Nanobody mutations against a RelE family toxin

The target is a type II toxin-antitoxin system RelE family toxin from an uncultured Tessaracoccus species.

Target sequence: MAWTIEFTTKAAKAFRKLDKPVQRRIATFLRDVADGEPRRKGKPLKADLAGLWRWPVGDWRVVANLEDDVLLILVVDVDHRSRVYTQ

Starting nanobody, numbered sequentially along the chain: QVQLQESGGGLVQPGGSLRLSCSASGSINSDDPMGWYRQALGKQRELVANIMMDGILEYIDSVKGRFTISRDNAKNMVYLQMNSLKPEDTAVYFCNAQVPRDKYTPDTIDYWGQGTQVTVSS

Backbone model:
Amino acid sequence: MAWTIEFTTKAAKAFRKLDKPVQRRIATFLRDVADGEPRRKGKPLKADLAGLWRWPVGDWRVVANLEDDVLLILVVDVDHRSRVYTQ
Amino acid sequence: QVQLQESGGGLVQPGGSLRLSCSASGSINSDDPMGWYRQALGKQRELVANIMMDGILEYIDSVKGRFTISRDNAKNMVYLQMNSLKPEDTAVYFCNAQVPRDKYTPDTIDYWGQGTQVTVSS
């Protein structure tokens, strides 16, 4: 049973700003997750608030709400994971 | 060069349904985003629904649960199934395609159809 993938407007804007190869890598990963079991390769978000999951895709992190009753992966955030600094 | 042609618009009663179709021809790939925008009289054009590579979807909140976008890559067709139509859905609906200028950058060229009128009247 395949899941549907949607982006919130905010996540869609962030996604469209990524280079095309990065977009394709994330989209391919999401399709693979949607065709199988989404939670298998992901982890609950640390501040777990009912249904939020995260997946690493290369240097990027994808965060989504999983709505099992309608088989929906709703992507709420895509961000770059390599930026770390202290001030 | 990309050409887009919409069809399926018309007059319906509130609660009714319509299916819009968009035929794409020219230099377009299945990975290129396609979608539907609408423009009501006196308002700016707004996104309705978008379908991106690998079937990734985007809807504005006011149409979620009522509208379904789908794509047939073999036929270069994009569809918008509109159910439970409301008077506020009345607008000219435009098909859009966002074709990359370069395969490595997010810079795109927007192509638009001529629009098809959808009127929902009580």
């Amino acid at each position: 049973m395949a899941w549907t993938i949607e982006f919130t407007t905010k996540a869609a804007k962030a996604f469209r700003k990524l280079d095309k190869p990065v977009q394709r890598r994330i989209a391919t990963f999401l399709r693979d997750v949607a065709d199988g079991e989404p939670r298998r390769k992901g982890k609950p978000l640390k501040a777990d608030l009912a249904g939020l999951w995260r997946w690493p895709v290369g240097d990027w992190r994808v965060v989504a709400n999983l709505e099992d009753d309608v088989l929906l992966i709703l992507v709420v955030d895509v961000d770059h994971r390599s930026r770390v600094y202290t001030q | 060069q990309v050409q887009l042609q919409e069809s399926g618009g018309g007059l319906v009663q509130p609660g009714g349904s319509l299916r819009l179709s968009c035929s794409a021809s020219g230099s377009i790939n299945s990975d290129d985003p396609m979608g539907w925008y609408r423009q009501a009289l006196g308002k700016q054009r707004e996104l309705v629904a978008n379908i991106m590579m690998d079937g990734i979807l985007e809807y504005i909140d006011s149409v979620k649960g009522r509208f379904t976008i789908s794509r047939d890559n073999a036929k270069n067709m994009v569809y918008l199934q509109m159910n439970s139509l409301k008077p506020e859905d009345t607008a000219v609906y435009f098909c859009n395609a966002q074709v990359p200028r370069d395969k490595y950058t997010p810079d795109t060229i927007d192509y638009w159809g001529q629009g098809t009128q959808v009127t929902v009247s009580s």

Nothing here is measured in the lab: every structure and every outcome is a computer prediction.

Round 1. The starting nanobody is the first template, and it receives two CDR3 mutations, K103Q and P106L. Its Lys103 only grazes target Lys20 and Pro21, while its Pro106 rests against target Lys17. Together the mutations are predicted to impair binding. The variant has no reliable placement on the target, so its contacts cannot be read. Removing a positive charge and exchanging a compact ring for a larger, flexible side chain could each disturb the loop, and the two effects cannot be separated. Neither mutation is kept.

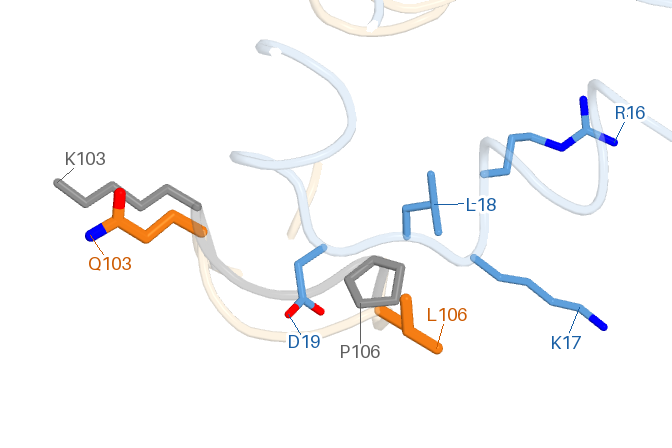
P106L and K103Q are overlaid on the template's pose near target Arg16, Lys17, Leu18 and Asp19, with old side chains in gray, new ones in orange and target residues in blue. Each close-up shows one of several predicted models, with close polar atoms joined by dashes; the description keeps to bonds found in a majority of the models.

Round 2. Y104I replaces a CDR3 tyrosine that lies against target Pro21, near the start of a helix. The predicted effect is negative, and the template stays. No dependable complex emerges for the Ile104 variant. Aromatic rings often stack well on proline, and a plausible reading is that isoleucine, though hydrophobic, lacks the flat face that this spot favors.

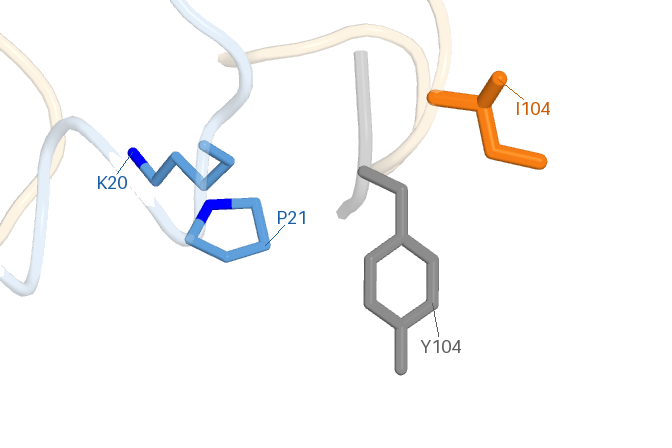
Y104I is shown with target Lys20 and Pro21.

Round 3. L57N alters CDR2, where the backbone of Leu57 hydrogen-bonds to the backbone of target Ile5 and Phe7, pairing with a target strand. The leucine also contacts target Glu6. The mutation is expected to hurt and is dropped. The position of the Asn57 variant on the target is uncertain. Asparagine has the same backbone groups, so the side chain probably matters indirectly: leucine may favor the extended strand shape and shelter the hydrogen bonds from water better than a small polar residue can.

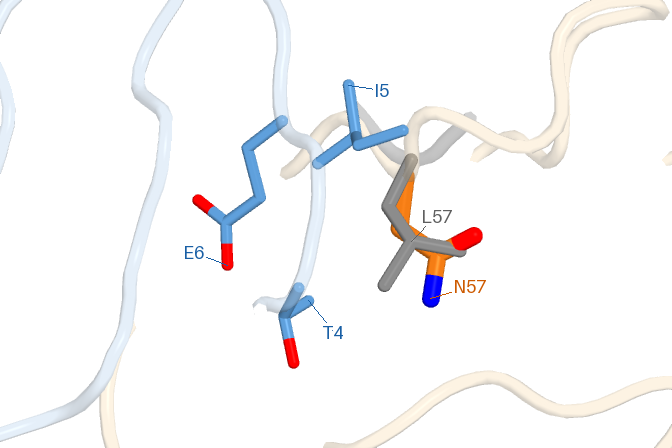
L57N is overlaid on the template's pose beside target Thr4, Ile5 and Glu6.

Round 4. T105S removes a methyl group from a CDR3 threonine that makes only glancing contact with target Lys20. The variant is predicted to bind much more tightly and becomes the template. Ser105 itself still just brushes Lys20, but its neighbors engage more closely. Binder Tyr104 gains a backbone-to-backbone hydrogen bond with Lys20, and binder Pro106 now reaches target Leu18. Over in CDR2, Asp54 loses its contact with target Ala27. The likely explanation is that an unbranched residue lets the loop settle against the target, so that the benefit comes through the residues on either side.

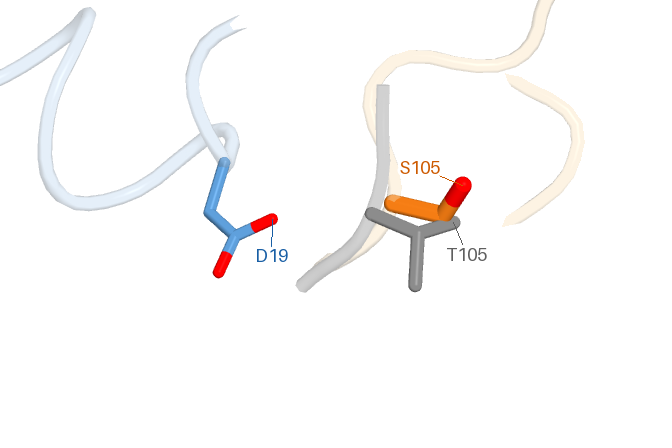
T105S is shown near target Asp19.

Round 5. L57A shortens the CDR2 leucine, which in the current template touches target Thr4 and Glu6 and keeps its backbone pairing with Ile5 and Phe7. This is predicted to be highly damaging, so Leu57 remains. The Ala57 variant cannot be placed with any confidence. Alanine is nonpolar, so avoiding polarity seems not to be enough. Taken with asparagine, it suggests that the strand pairing needs a hydrophobic side chain of some bulk to support it.

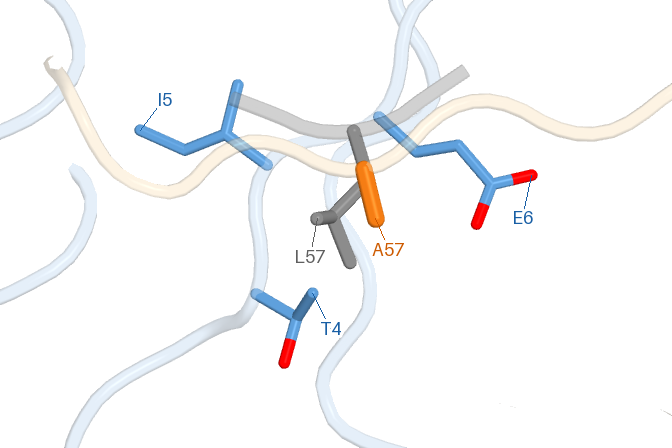
L57A is overlaid on the template's pose beside target Thr4, Ile5 and Glu6.

Round 6. P106M changes the CDR3 proline that now sits against target Lys17 and Leu18, where a helix gives way to a loop. The predicted effect is strongly negative, and the template is unchanged. The Met106 variant yields no trustworthy binding arrangement. Methionine, like the leucine of round 1, is larger than proline and leaves the backbone freer. It may fit poorly at this close approach, or it may let the loop lose its shape.

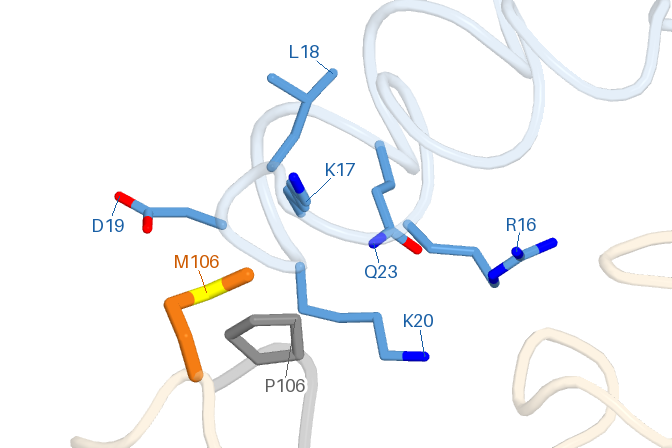
P106M is shown with the target stretch from Arg16 to Lys20 and with Gln23.

Round 7. D54G removes a CDR2 side chain that, in this template, forms a salt bridge with target Arg24. The residue also makes a hydrogen bond through its backbone to target Arg31. The mutation is predicted to improve binding and is carried forward. Gly54 keeps the bond to Arg31 and gives up the salt bridge, while binder Met52 gains contacts with target Phe7 and Ala12. Glycine can adopt backbone angles that are awkward for other residues, which may let the CDR2 turn sit more snugly. That fit appears to be worth more than one charge pair.

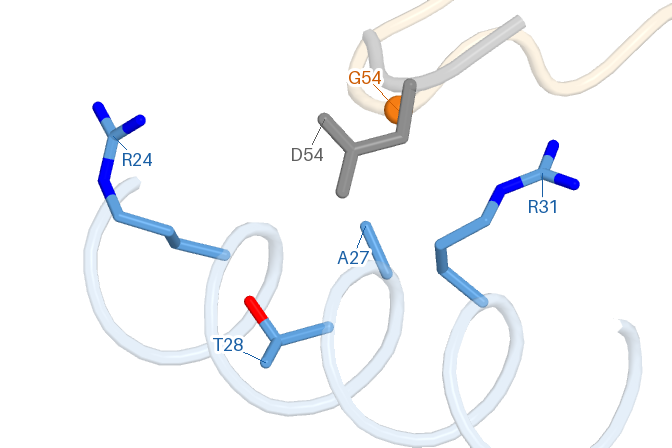
D54G is shown with target Arg24, Ala27, Thr28 and Arg31.

Round 8. M53I swaps one hydrophobic CDR2 residue for another. Met53 lies along a target helix, touching Gln23, Arg24 and Ala27. The variant is predicted to bind far more weakly and is set aside. Ile53 contacts target Phe15 and Arg24 but no longer Gln23 or Ala27, and binder Asp31 picks up a salt bridge with target Arg31. CDR3 loosens at the same time: Pro100 leaves target Lys20, Tyr104 loses its backbone bond to that residue, and Pro106 leaves target Lys17. Isoleucine branches close to the backbone and probably cannot follow the helix as slender methionine does, so the whole nanobody may shift.

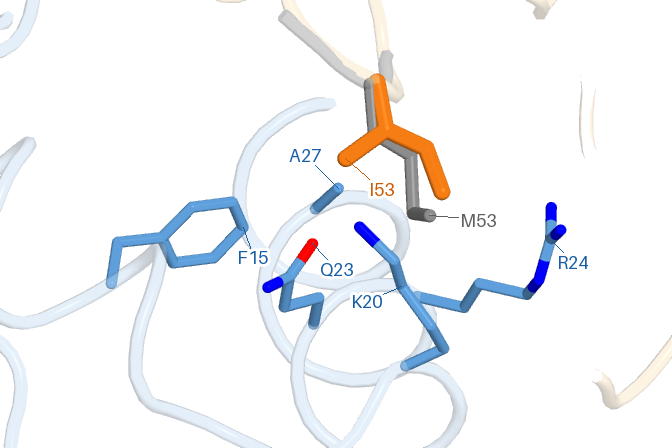
M53I is shown with target Phe15, Lys20, Gln23, Arg24 and Ala27.

Round 9. P106S puts a small polar residue in place of the CDR3 proline that contacts target Lys17 and Leu18. It is expected to hurt considerably, and the proline stays. Ser106 ends up against target Arg24, away from the proline's partners, and binder Tyr104 loses its backbone hydrogen bond with target Lys20. Serine is too small for crowding to be a likely cause. In this template, CDR3 seems to rely on the stiffness of the proline ring to stay in position.

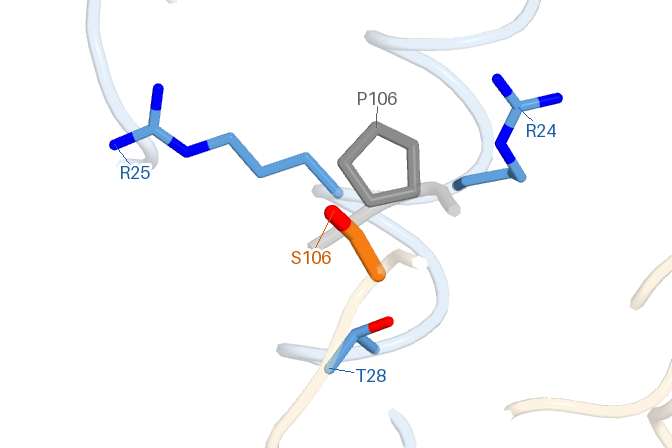
P106S is shown near target Arg24, Arg25 and Thr28, with the template overlaid on the variant's pose.

Round 10. D31E and M52F are made together. Asp31, in CDR1, has no consistent contact with the target, and Met52, in CDR2, touches target Phe7 and Ala12. The pair is predicted to be advantageous, and this variant takes over as the template. Glu31 forms a salt bridge with target Arg24, while Phe52 keeps both methionine contacts and adds target Phe15 and Arg16. Nearby, binder Ile56 gains contacts with target Glu6 and Leu30, and binder Leu57 loses its contact with Glu6. The longer acid plausibly reaches an arginine that aspartate could not, and the aromatic ring may better fill the hydrophobic patch between strand and helix. Neither mutation is tested alone, so the credit belongs to the pair.

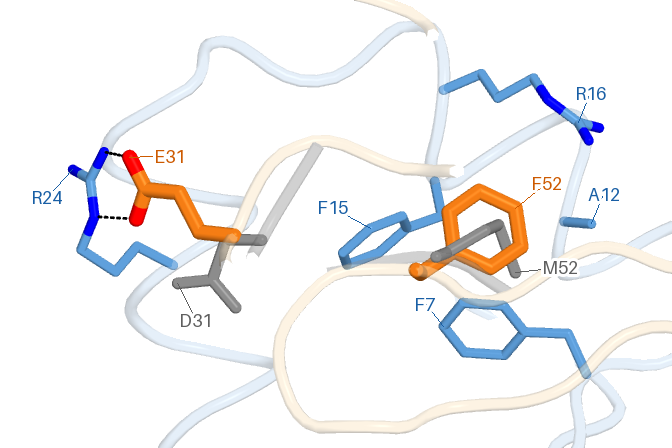
M52F and D31E are shown with target Phe7, Ala12, Phe15, Arg16 and Arg24.

Round 11. P100A and P106S replace two CDR3 prolines, the first touching target Lys20 and the second target Lys17 and Leu18. The combination is predicted to be tolerated, with no clear gain, so the template is retained. Ala100 still contacts Lys20. Ser106 stays against Lys17 and hydrogen-bonds to its backbone, though it does not reach Leu18. Binder Glu31 adds packing against target Arg24, and binder Ile56 loses target Leu30. The contrast with round 9 shows that the effect of Ser106 depends on its surroundings. Either Ala100 or the mutations from round 10 may help hold the loop where the serine can make its hydrogen bond.

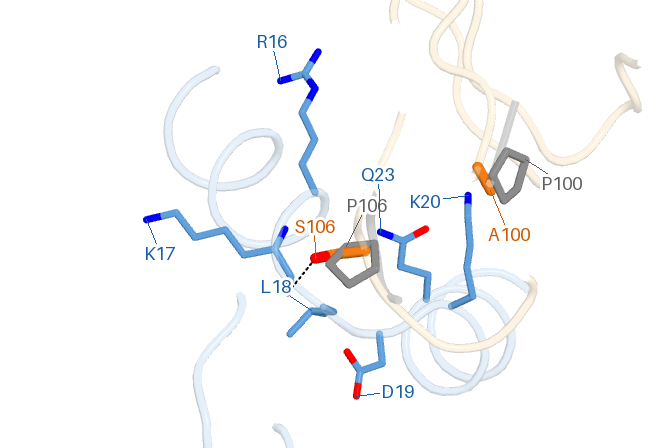
P106S and P100A are shown with the target stretch from Arg16 to Lys20 and with Gln23.

Round 12. M53I and P106S are combined. In the template, CDR2's Met53 contacts target Gln23, Arg24 and Ala27, and CDR3's Pro106 contacts target Lys17 and Leu18. The result is predicted to impair binding severely, and both mutations are discarded. No credible complex is obtained. Ile53 is the more likely culprit, since it fares poorly alone and this template accepts Ser106 alongside Ala100. However, Ser106 also fares poorly alone in an earlier template, so it may contribute.

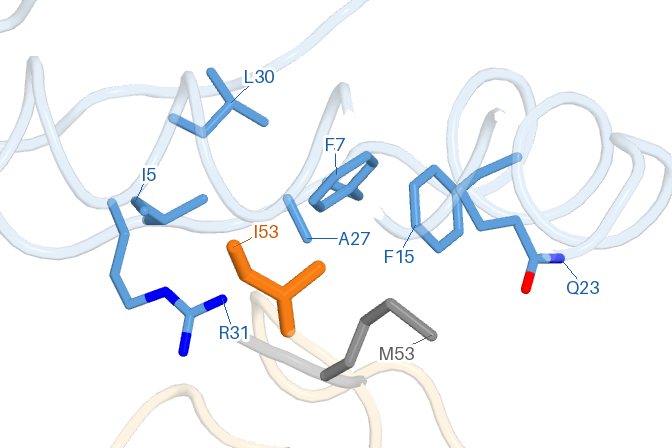
M53I is shown with target Ile5, Phe7, Phe15, Gln23, Ala27, Leu30 and Arg31.

Round 13. I109D introduces a negative charge at a CDR3 position that has no lasting contact with the target. The predicted effect is large and negative, and Ile109 is kept. The variant has no well-defined position on the toxin, and lost direct contacts cannot explain why. One possibility is that the isoleucine packs within the nanobody and braces CDR3, a job for which a charged aspartate is poorly suited.

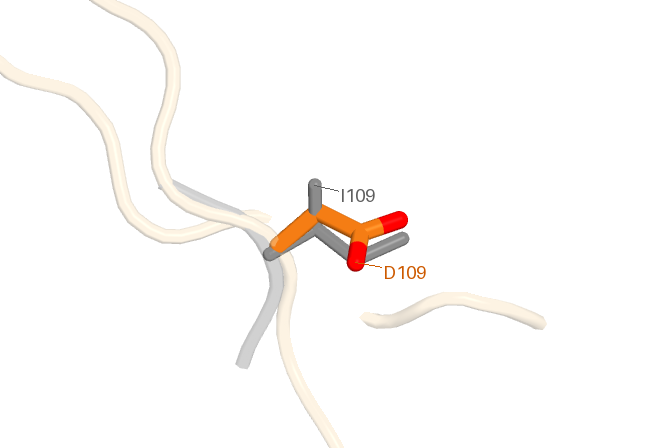
I109D is overlaid on the template's pose, with no target residue close enough to be drawn.

Round 14. S105T and I109D are applied together in CDR3, restoring the original threonine. Ser105 lightly touches target Lys20, and Ile109 makes no regular contact. This variant is predicted to bind much more weakly, leaving the template as it is. The nanobody adopts a different pose, in which Thr105 skims target Thr28 and Asp109 has no stable partner on the target. The outcome agrees with rounds 4 and 13, which separately favor serine and isoleucine, although the share due to each mutation here is unknown.

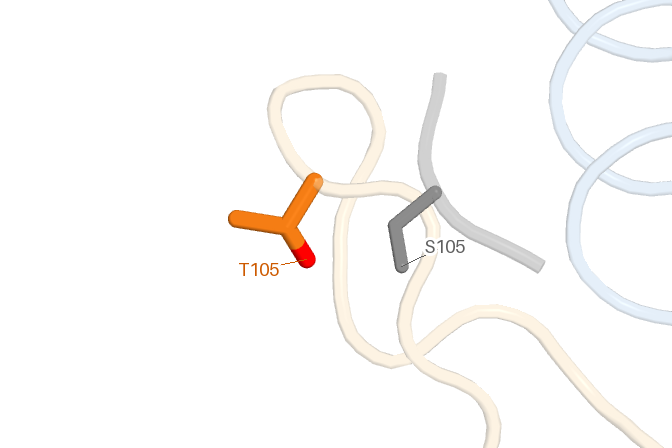
S105T is shown with the template overlaid on the variant's pose and no target residue close enough to be drawn.

Round 15. D102N neutralizes a CDR3 aspartate that has only marginal contact with target Lys20. The mutation is expected to hurt a great deal and is not adopted. Asn102 makes no persistent target contact, and in the framework, binder Lys64 loses a salt bridge with target Glu6. These small differences do not account well for so large an effect. The negative charge may be drawn to this lysine- and arginine-rich face of the target from a distance, or it may stabilize CDR3 internally.

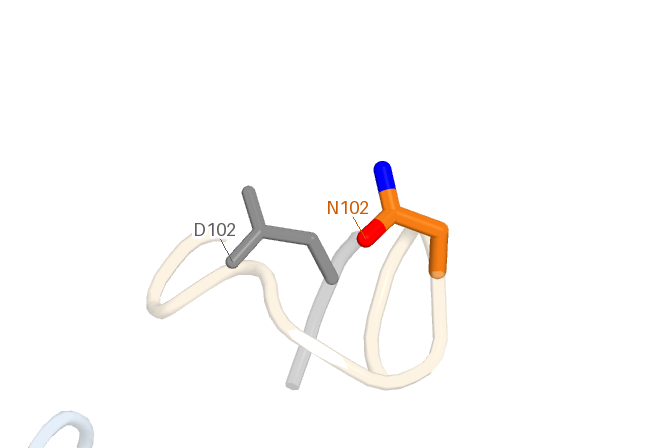
D102N is shown with the template overlaid on the variant's pose and no target residue close enough to be drawn.

Round 16. F52S replaces the CDR2 ring that contacts target Phe7, Ala12, Phe15 and Arg16. It is predicted to be very damaging, so Phe52 stays. No convincing placement is found for the variant. Methionine and phenylalanine both cover part of this largely hydrophobic patch, whereas serine would probably leave a gap and set a hydroxyl group against nonpolar surface.

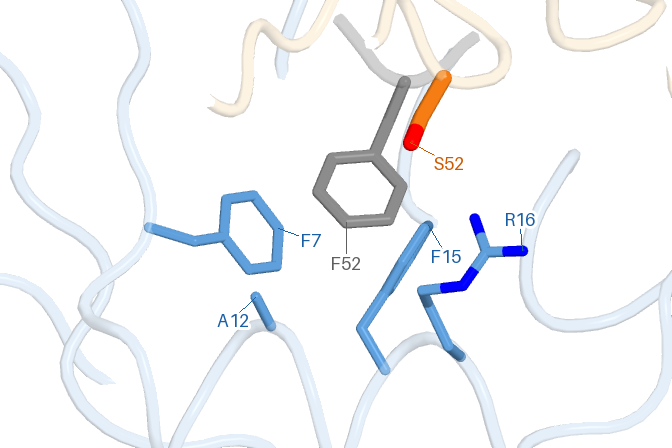
F52S is shown with target Phe7, Ala12, Phe15 and Arg16.

The best design overall is the template from round 10, which carries D31E, M52F, D54G and T105S. It is predicted to bind far more tightly than the starting nanobody, and its interface is modelled with confidence.

Final sequence: QVQLQESGGGLVQPGGSLRLSCSASGSINSEDPMGWYRQALGKQRELVANIFMGGILEYIDSVKGRFTISRDNAKNMVYLQMNSLKPEDTAVYFCNAQVPRDKYSPDTIDYWGQGTQVTVSS

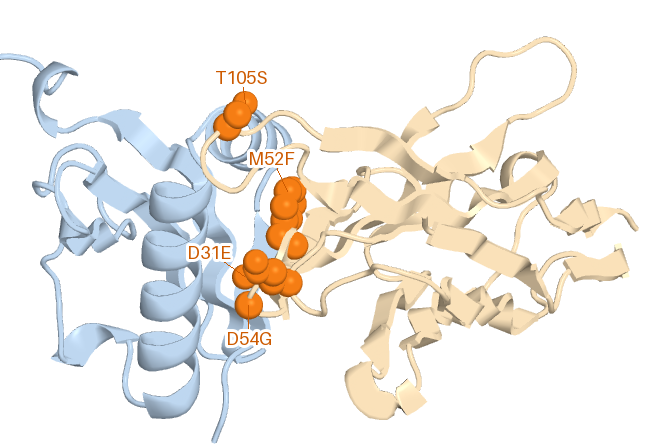
The final complex is shown with the target in pale blue, the nanobody in pale orange and the side chains that differ from the start as orange spheres.

Against this target, the predictions favor an interface built around CDR2. Position 52 suits a large hydrophobic side chain, with phenylalanine covering target Phe7, Ala12, Phe15 and Arg16. Position 53 favors unbranched methionine along the target helix, and position 54 favors glycine, with its backbone bonded to target Arg31. Leucine is preferred at 57, where the backbone pairs with target Ile5 and Phe7. Binder Ile56 packs on target Ile5, Glu6, Phe7, Ala27 and Leu30, and binder Tyr59 on Glu6, though neither is varied. Salt bridges join binder Glu31 to target Arg24, binder Glu58 to target Arg16, and binder Lys64 to target Glu6, but their individual worth is untested.

In CDR3, the predictions favor a loop that fits closely against the target from Lys17 to Pro21, with aromatic Tyr104, small Ser105 and preferably Pro106. Binder Asp102 and Ile109 are also worth keeping despite little or no direct contact. The predictions argue against small or polar residues at 52 and 57, branching next to the backbone at 53, 104 and 105, larger flexible residues at 106, loss of the charge at 102, and an acid at 109.